Notebook on a minibinder for a flavodoxin-like protein

The target was a flavodoxin-like domain-containing protein from Lactobacillus selangorensis; the sequence used may be one domain of it.

Target sequence: MVAIVYFSHAKENLYRNSVRNLIQGNTAIMAAKIAQQLHATSTEIIPVRPYPANYQQTLTVTKNELDQKRFPDIKPIKIDFHKEKNLFLGFPNWWSTIPRPVATFLKSQSLENVHIYPFCTHEGSQFGYSRKDIQLLAPNAVIHQGLPIRGVCVGQADQAIQNWLSTINL
Starting binder sequence, 65 residues: MTREELIALIYKMFKELGVPPNMALASYFLTAAEENPDATEKELKKLFKKAYKKYLKEIKEDENQ

Nothing here was measured: the structures were computed, and each effect came from comparing the interface scores that a structure prediction model gave to two designs, so whether any of them really binds is unknown.

The first variant carried two mutations in the binder, Y28F in helix 2 and I59V in helix 3. The pair was computed to be favorable and became the best design so far. Tyr28 had packed against the target's Gly124, and Phe28 did the same; Val59 kept Ile59's contact with the target's Asn17. Tyr28's hydroxyl had made no hydrogen bond to the target, so losing it probably cost little, but the pair was not split and neither mutation can take the credit.

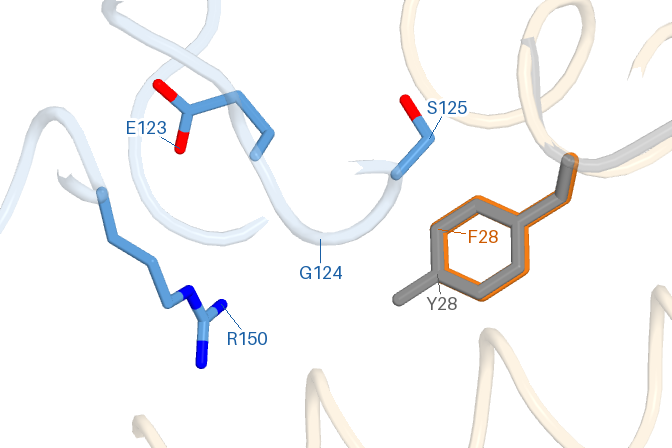
Close-up of Y28F, with the old side chain in gray, the new one in orange and the target's Glu123, Gly124, Ser125 and Arg150 in blue. Only one of the repeated predictions is pictured each time, with dashes for its possible hydrogen bonds; only those that persist from model to model count as bonds in the text.

The next variant combined R3K and Y11W, both in the binder's helix 1. It was predicted to weaken binding, and the best design so far stayed as it was. Arg3 had formed a salt bridge with the target's Asp133, whereas Lys3 made a hydrogen bond to Tyr129 instead. Tyr11 had packed on the target's Lys63 and Trp95, and Trp11 kept only Lys63. The binder's Ile7 also lost its contact with Trp95. Less packing around that tryptophan may be part of the cost, though the two mutations were not separated.

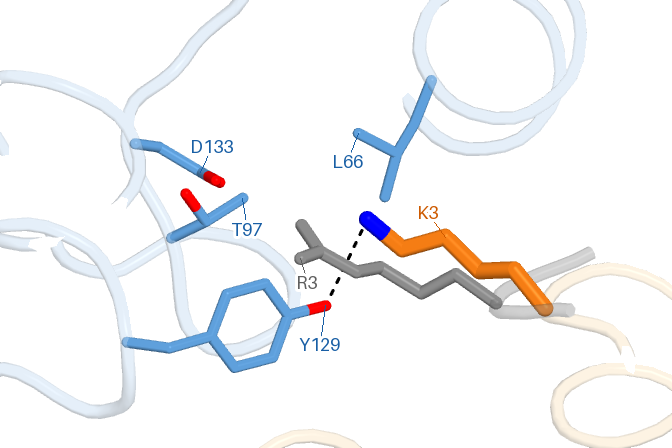
Close-up of R3K, with the target's Leu66, Thr97, Tyr129 and Asp133.

Four mutations came together in the following variant: I7V in helix 1, N22Q in the loop before helix 2, E34M in helix 2 and D62A in helix 3. It underperformed in silico by a wide margin and was set aside. In the best design so far, Ile7 packed on the target's Lys63 and Trp95, Asn22 on Leu14 and Tyr55, and Glu34 on Tyr129, while Asp62 held a salt bridge with Arg150. The model could not place this variant with confidence, so its new contacts cannot be read. D62A certainly removed a charge that had paired with Arg150, which is a possible reason, but any of the four may have done the harm.

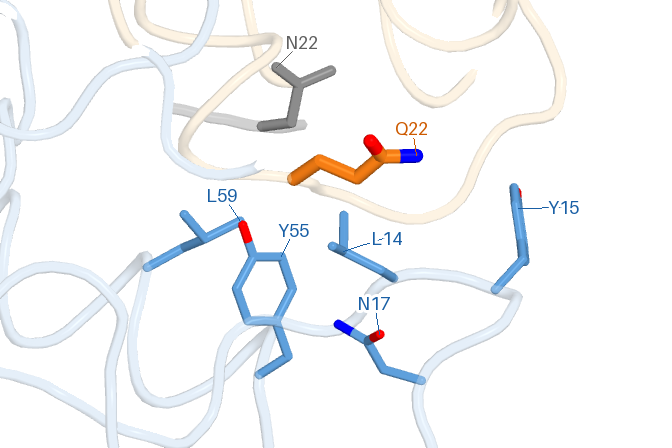
Close-up of N22Q, with the target's Leu14, Tyr15, Asn17, Tyr55 and Leu59.

Another set of four was E4H and Y11V in helix 1, P21Y in the loop and E34S in helix 2. Binding was predicted to be weaker, and the set was not carried forward. Some contacts looked better on paper: His4 made a hydrogen bond to the target's Asp67, where Glu4 had placed a like charge, and Tyr21 kept the backbone hydrogen bond to Gln56 while adding contacts with Leu59 and Trp95. Ser34 still touched Tyr129. Val11, however, lost the contacts Tyr11 had made with Lys63 and Trp95. Valine is probably too small to replace them, although the variant does not isolate that loss.

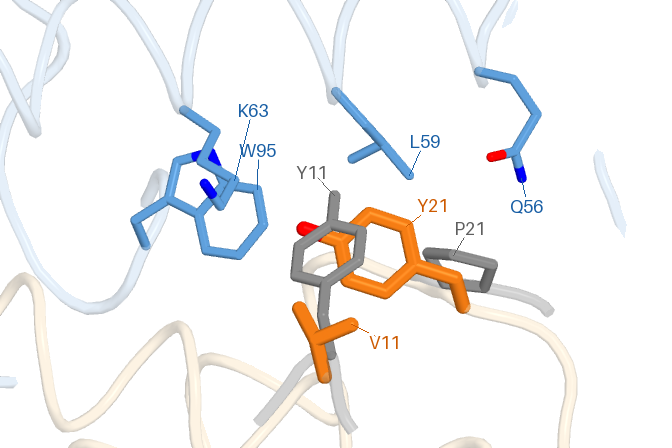
Close-up of P21Y and Y11V, with the target's Gln56, Leu59, Lys63 and Trp95.

E58S, in the binder's helix 3, was tried alone. It was predicted to strengthen binding and was carried forward. Glu58 had made only slight contact with the target's Gly124 and Arg150. Ser58 made hydrogen bonds through its side chain to the backbone of Glu123 and to Arg150, and another to Arg150 through its own backbone. The binder's Glu61 now formed a salt bridge with Arg150 as well. A short, neutral side chain probably suits this spot beside the target's acidic Glu123 better than another acid.

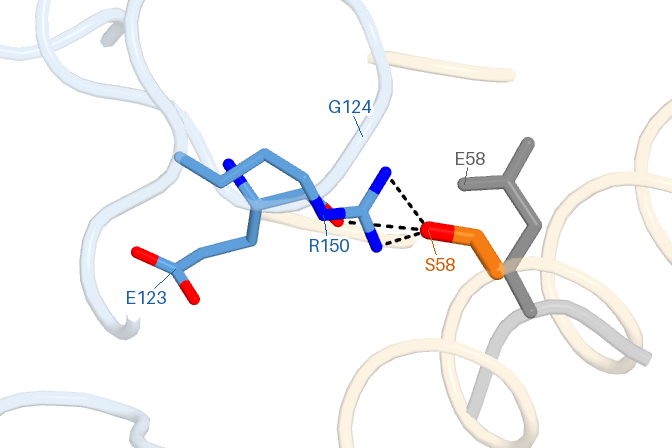
Close-up of E58S, with the target's Glu123, Gly124 and Arg150.

I7L, in helix 1, was also tested by itself. It was computed to be neutral, so the best design so far kept Ile7. Leu7 packed on the target's Lys63 and Trp95 just as Ile7 had. The two side chains are equally greasy and similar in size, which probably explains the even result.

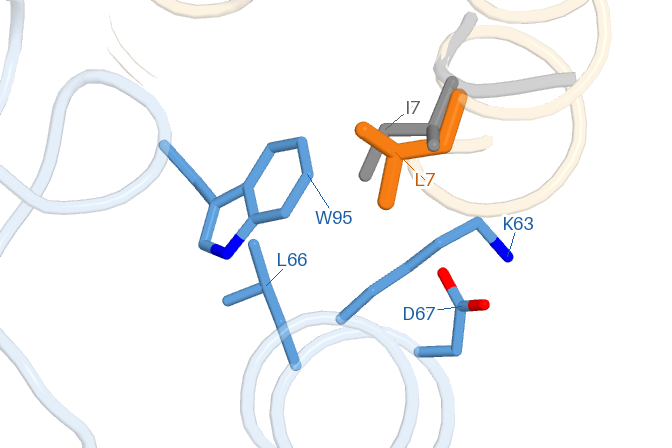
Close-up of I7L, with the target's Lys63, Leu66, Asp67 and Trp95.

I7L then returned alongside A26G and A33G in helix 2 and E43Q in helix 3. This variant outperformed the best design so far in silico and replaced it, with all four mutations carried forward. Leu7 kept its contacts, Gly26 nearly lost the packing Ala26 had made on the target's Trp95, and positions 33 and 43 did not touch the target before or after. The binder's Glu35 now packed on Tyr129. Since I7L alone had changed nothing, the gain probably needed one or more of the other three, but the contacts do not show which.

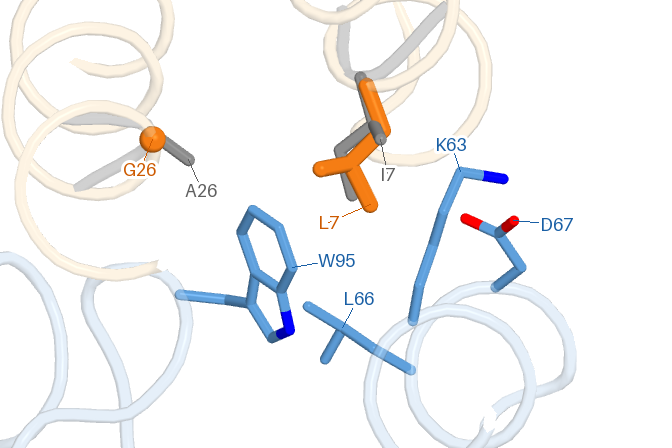
Close-up of I7L and A26G, with the target's Lys63, Leu66, Asp67 and Trp95.

R3K was next paired with V59D, in helix 3. The pair was predicted to diminish binding strongly, and both mutations were dropped. Arg3 had packed on the target's Leu66 and held a salt bridge with Asp133; Lys3 only grazed Leu66 and Asp67. Asp59 gave up Val59's packing on Asn17 but gained a salt bridge with Arg150. Meanwhile Glu61 lost its own salt bridge with Arg150, and Ser58 its hydrogen bond to the backbone of Glu123. One salt bridge gained against two lost may account for some of the drop, with the share of each mutation unknown.

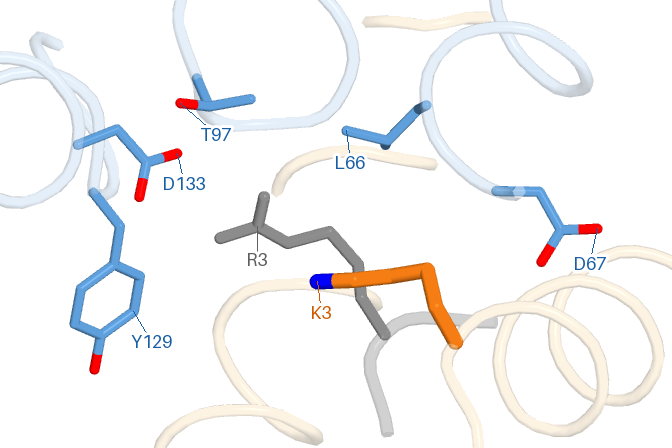
Close-up of R3K, with the target's Leu66, Asp67, Thr97, Tyr129 and Asp133.

The single mutation E35Y, in helix 2, was computed to be highly unfavorable, and Glu35 stayed. Glu35 had packed on the target's Tyr129 and made a hydrogen bond to it through its backbone. With Tyr35 the model gave no reliable placement of the binder, so there is no new contact to compare. The larger aromatic side chain may not fit here, and because nothing else changed, the loss belongs to this mutation.

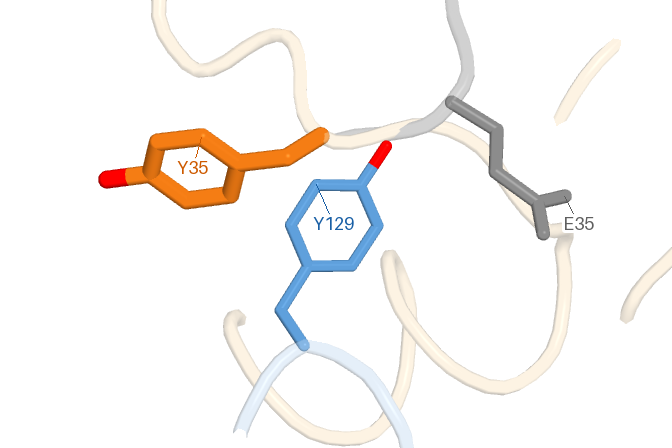
Close-up of E35Y, with the variant laid onto the earlier design's pose and the target's Tyr129 drawn.

One variant changed four neighboring positions: P21Y and N22M in the loop, S27Y and F28N in helix 2. It was predicted to weaken binding greatly and was rejected. Ser27 had been well used, with side-chain hydrogen bonds to the target's Asn93 and to the backbone of Trp95 and Ser96. Phe28 had packed on Gly124 and Ser125, Asn22 on Leu14 and Tyr55, and Pro21 had a backbone hydrogen bond to Gln56. The binding pose became uncertain. Tyrosine is much larger than serine and may have crowded position 27, but the four effects cannot be told apart.

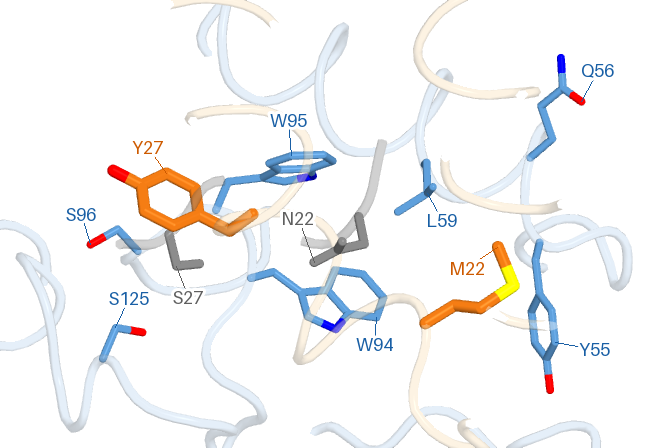
Close-up of S27Y and N22M, with the target's Tyr55, Gln56, Leu59, Trp94, Trp95, Ser96 and Ser125.

P21S and N22K in the loop were combined with F28Q and E35L in helix 2. This variant, too, underperformed in silico by a large margin, leaving the best design so far unchanged. The mutations replaced the same loop residues and Phe28 described above, plus Glu35 beside the target's Tyr129. Again the predicted pose could not be trusted. Gln28 is polar where a greasy ring had packed, which may have hurt, yet no one mutation can be blamed.

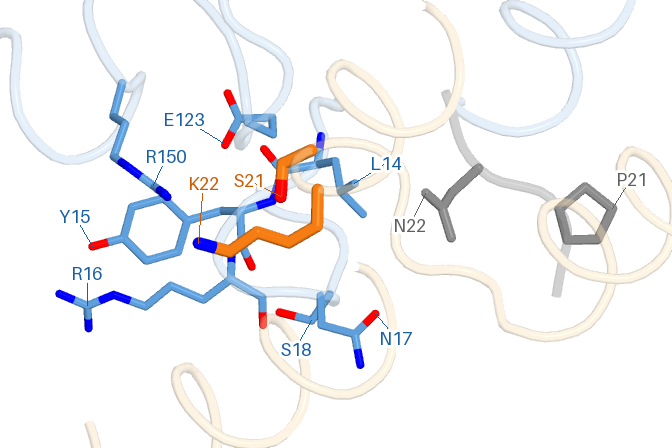
Close-up of N22K and P21S, with the variant laid onto the earlier design's pose and the target's Leu14, Tyr15, Arg16, Asn17, Ser18, Glu123 and Arg150 drawn.

F28W, in helix 2, was joined by S58E, which restored the starting residue in helix 3. The pair was computed to be unfavorable, and the best design so far kept Phe28 and Ser58. Trp28 held on to the target's Gly124 and Ser125 and added a side-chain hydrogen bond to the backbone of Glu123. Glu58 barely reached Gly124 and Arg150, losing all of Ser58's hydrogen bonds, and Glu61's salt bridge with Arg150 went too. The return of an acid near Glu123 is the likelier cause, since E58S alone had been favorable, but F28W was not tested separately.

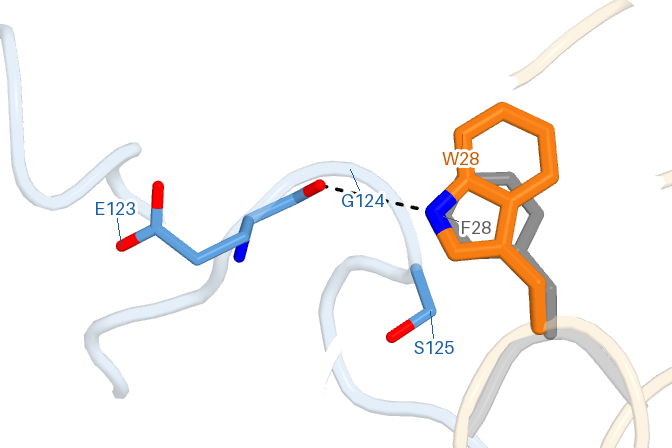
Close-up of F28W, with the target's Glu123, Gly124 and Ser125.

The mutations R3H and L7H in helix 1, F28T in helix 2 and V59D in helix 3 were tried as a set. They were predicted to weaken binding by a large amount and were not kept. His3 touched nothing steadily, so Arg3's salt bridge with the target's Asp133 was gone. His7 kept Lys63 but lost Trp95, Thr28 only brushed Ser125, and Asp59 swapped packing on Asn17 for a hydrogen bond to it. Smaller or more polar side chains probably left the binder with too little greasy contact, though the shares are unknown.

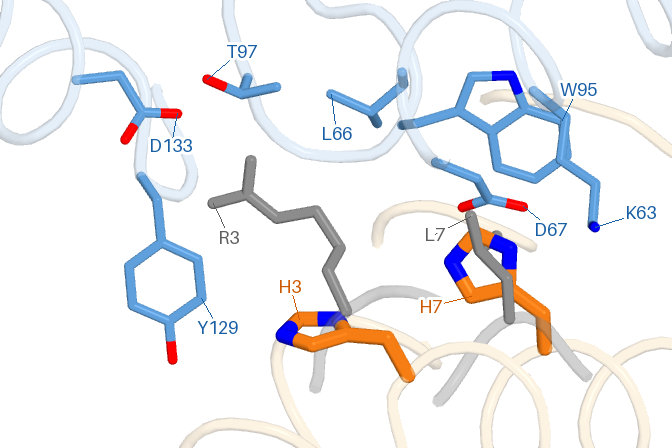
Close-up of L7H and R3H, with the target's Lys63, Leu66, Asp67, Trp95, Thr97, Tyr129 and Asp133.

Another variant held L7M in helix 1, N22F in the loop, and A24V and L30Q in helix 2. Its predicted binding was far weaker, so none was carried forward. Three of the new residues gained contacts: Met7 added the target's Leu66, Phe22 added Asn17, and Val24 added Leu14. Gln30 kept Ser96 but lost Leu30's packing on Trp95, and Pro21's backbone hydrogen bond to Gln56 disappeared. A polar side chain beside Trp95 is a plausible weakness, but the contacts do not explain so large a drop.

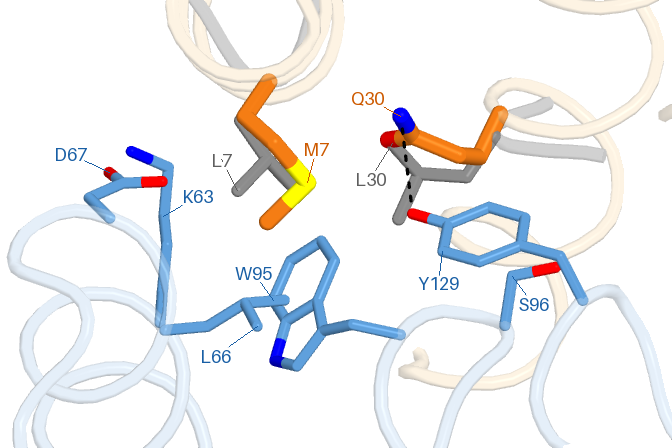
Close-up of L7M and L30Q, with the target's Lys63, Leu66, Asp67, Trp95, Ser96 and Tyr129.

L7K in helix 1, A24V in helix 2, and V59W and E61D in helix 3 made up the next variant. It was computed to be strongly unfavorable and was discarded. Leu7 had packed on the target's Lys63 and Trp95, Ala24 on Glu123 and Val59 on Asn17, while Glu61 paired with Arg150. The model lost confidence in where the binder sat. Lys7 would bring a positive charge toward the target's own Lys63, a likely problem, but the other three mutations remain possible causes.

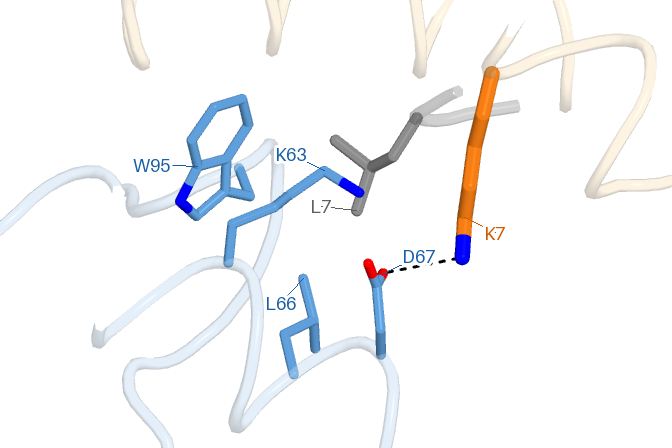
Close-up of L7K, with the target's Lys63, Leu66, Asp67 and Trp95.

L44Q, in helix 3, was made alone. It was predicted to leave binding about the same, and Leu44 was retained. Neither residue touched the target. Elsewhere, Ser27 gained packing on the target's Trp95 and Asn22 lost it on Tyr55. A position this far from the interface probably has little direct say in binding.

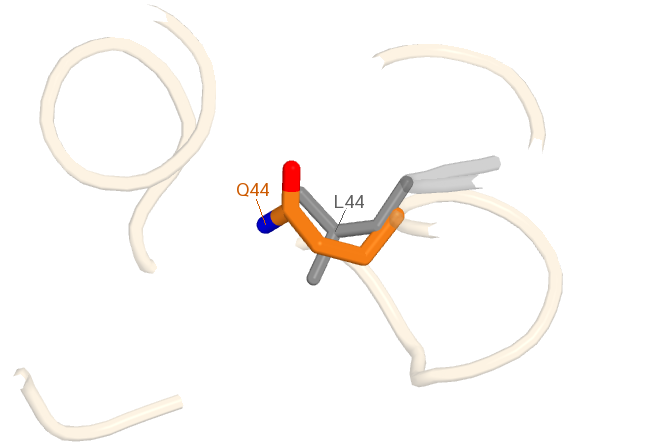
Close-up of L44Q, where no target residue is close enough to be drawn.

E35F returned to helix 2 as a single mutation. It was predicted to diminish binding greatly, and Glu35 was kept. As with Tyr35, the binder could not be placed with confidence, so what Phe35 would touch is unknown. Both large aromatic residues failed alone in the model, which suggests that bulk is poorly tolerated beside the target's Tyr129.

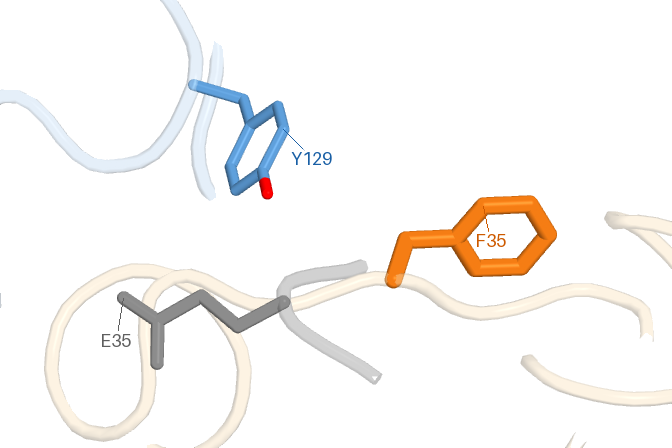
Close-up of E35F, with the variant laid onto the earlier design's pose and the target's Tyr129 drawn.

The overall best was therefore the design carrying I7L, A26G, Y28F, A33G, E43Q, E58S and I59V. It was predicted to bind far more strongly than the starting design, with a confidently modelled interface.

Final binder sequence: MTREELLALIYKMFKELGVPPNMALGSFFLTAGEENPDATEKQLKKLFKKAYKKYLKSVKEDENQ

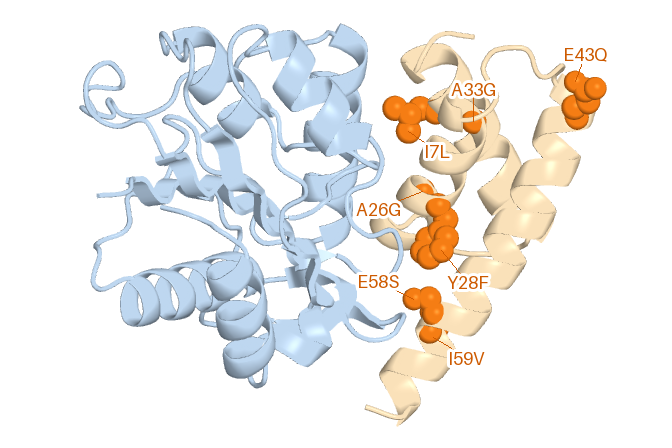
The whole final complex, with the target in pale blue, the binder in pale orange and the side chains that differ from the start as orange spheres.

Taken together, the predictions favor a binder that presents a greasy face to the target's Trp95 and Lys63. Leucine or isoleucine served equally well at position 7, while Tyr11 and Leu30 were best left alone; their replacements lost packing on Trp95, though always in company with other mutations. At position 28 a flat aromatic ring is favored over small or polar residues, again without a clean test. Ser27 should stay small and able to hydrogen bond, and Pro21 and Asn22 are safer unchanged, since every variant that altered them did worse.

Charge matters at the edges. The target's Asp133 favors Arg3, and its Arg150 favors the acids Glu61 and Asp62, but position 58, next to Glu123, is predicted to prefer serine to glutamate. Val59 is a sensible choice against Asn17, with aspartate and tryptophan appearing only in variants that fared much worse. The clearest warning is at position 35: keep glutamate by Tyr129 and avoid large aromatic residues, which were each predicted to be very costly alone.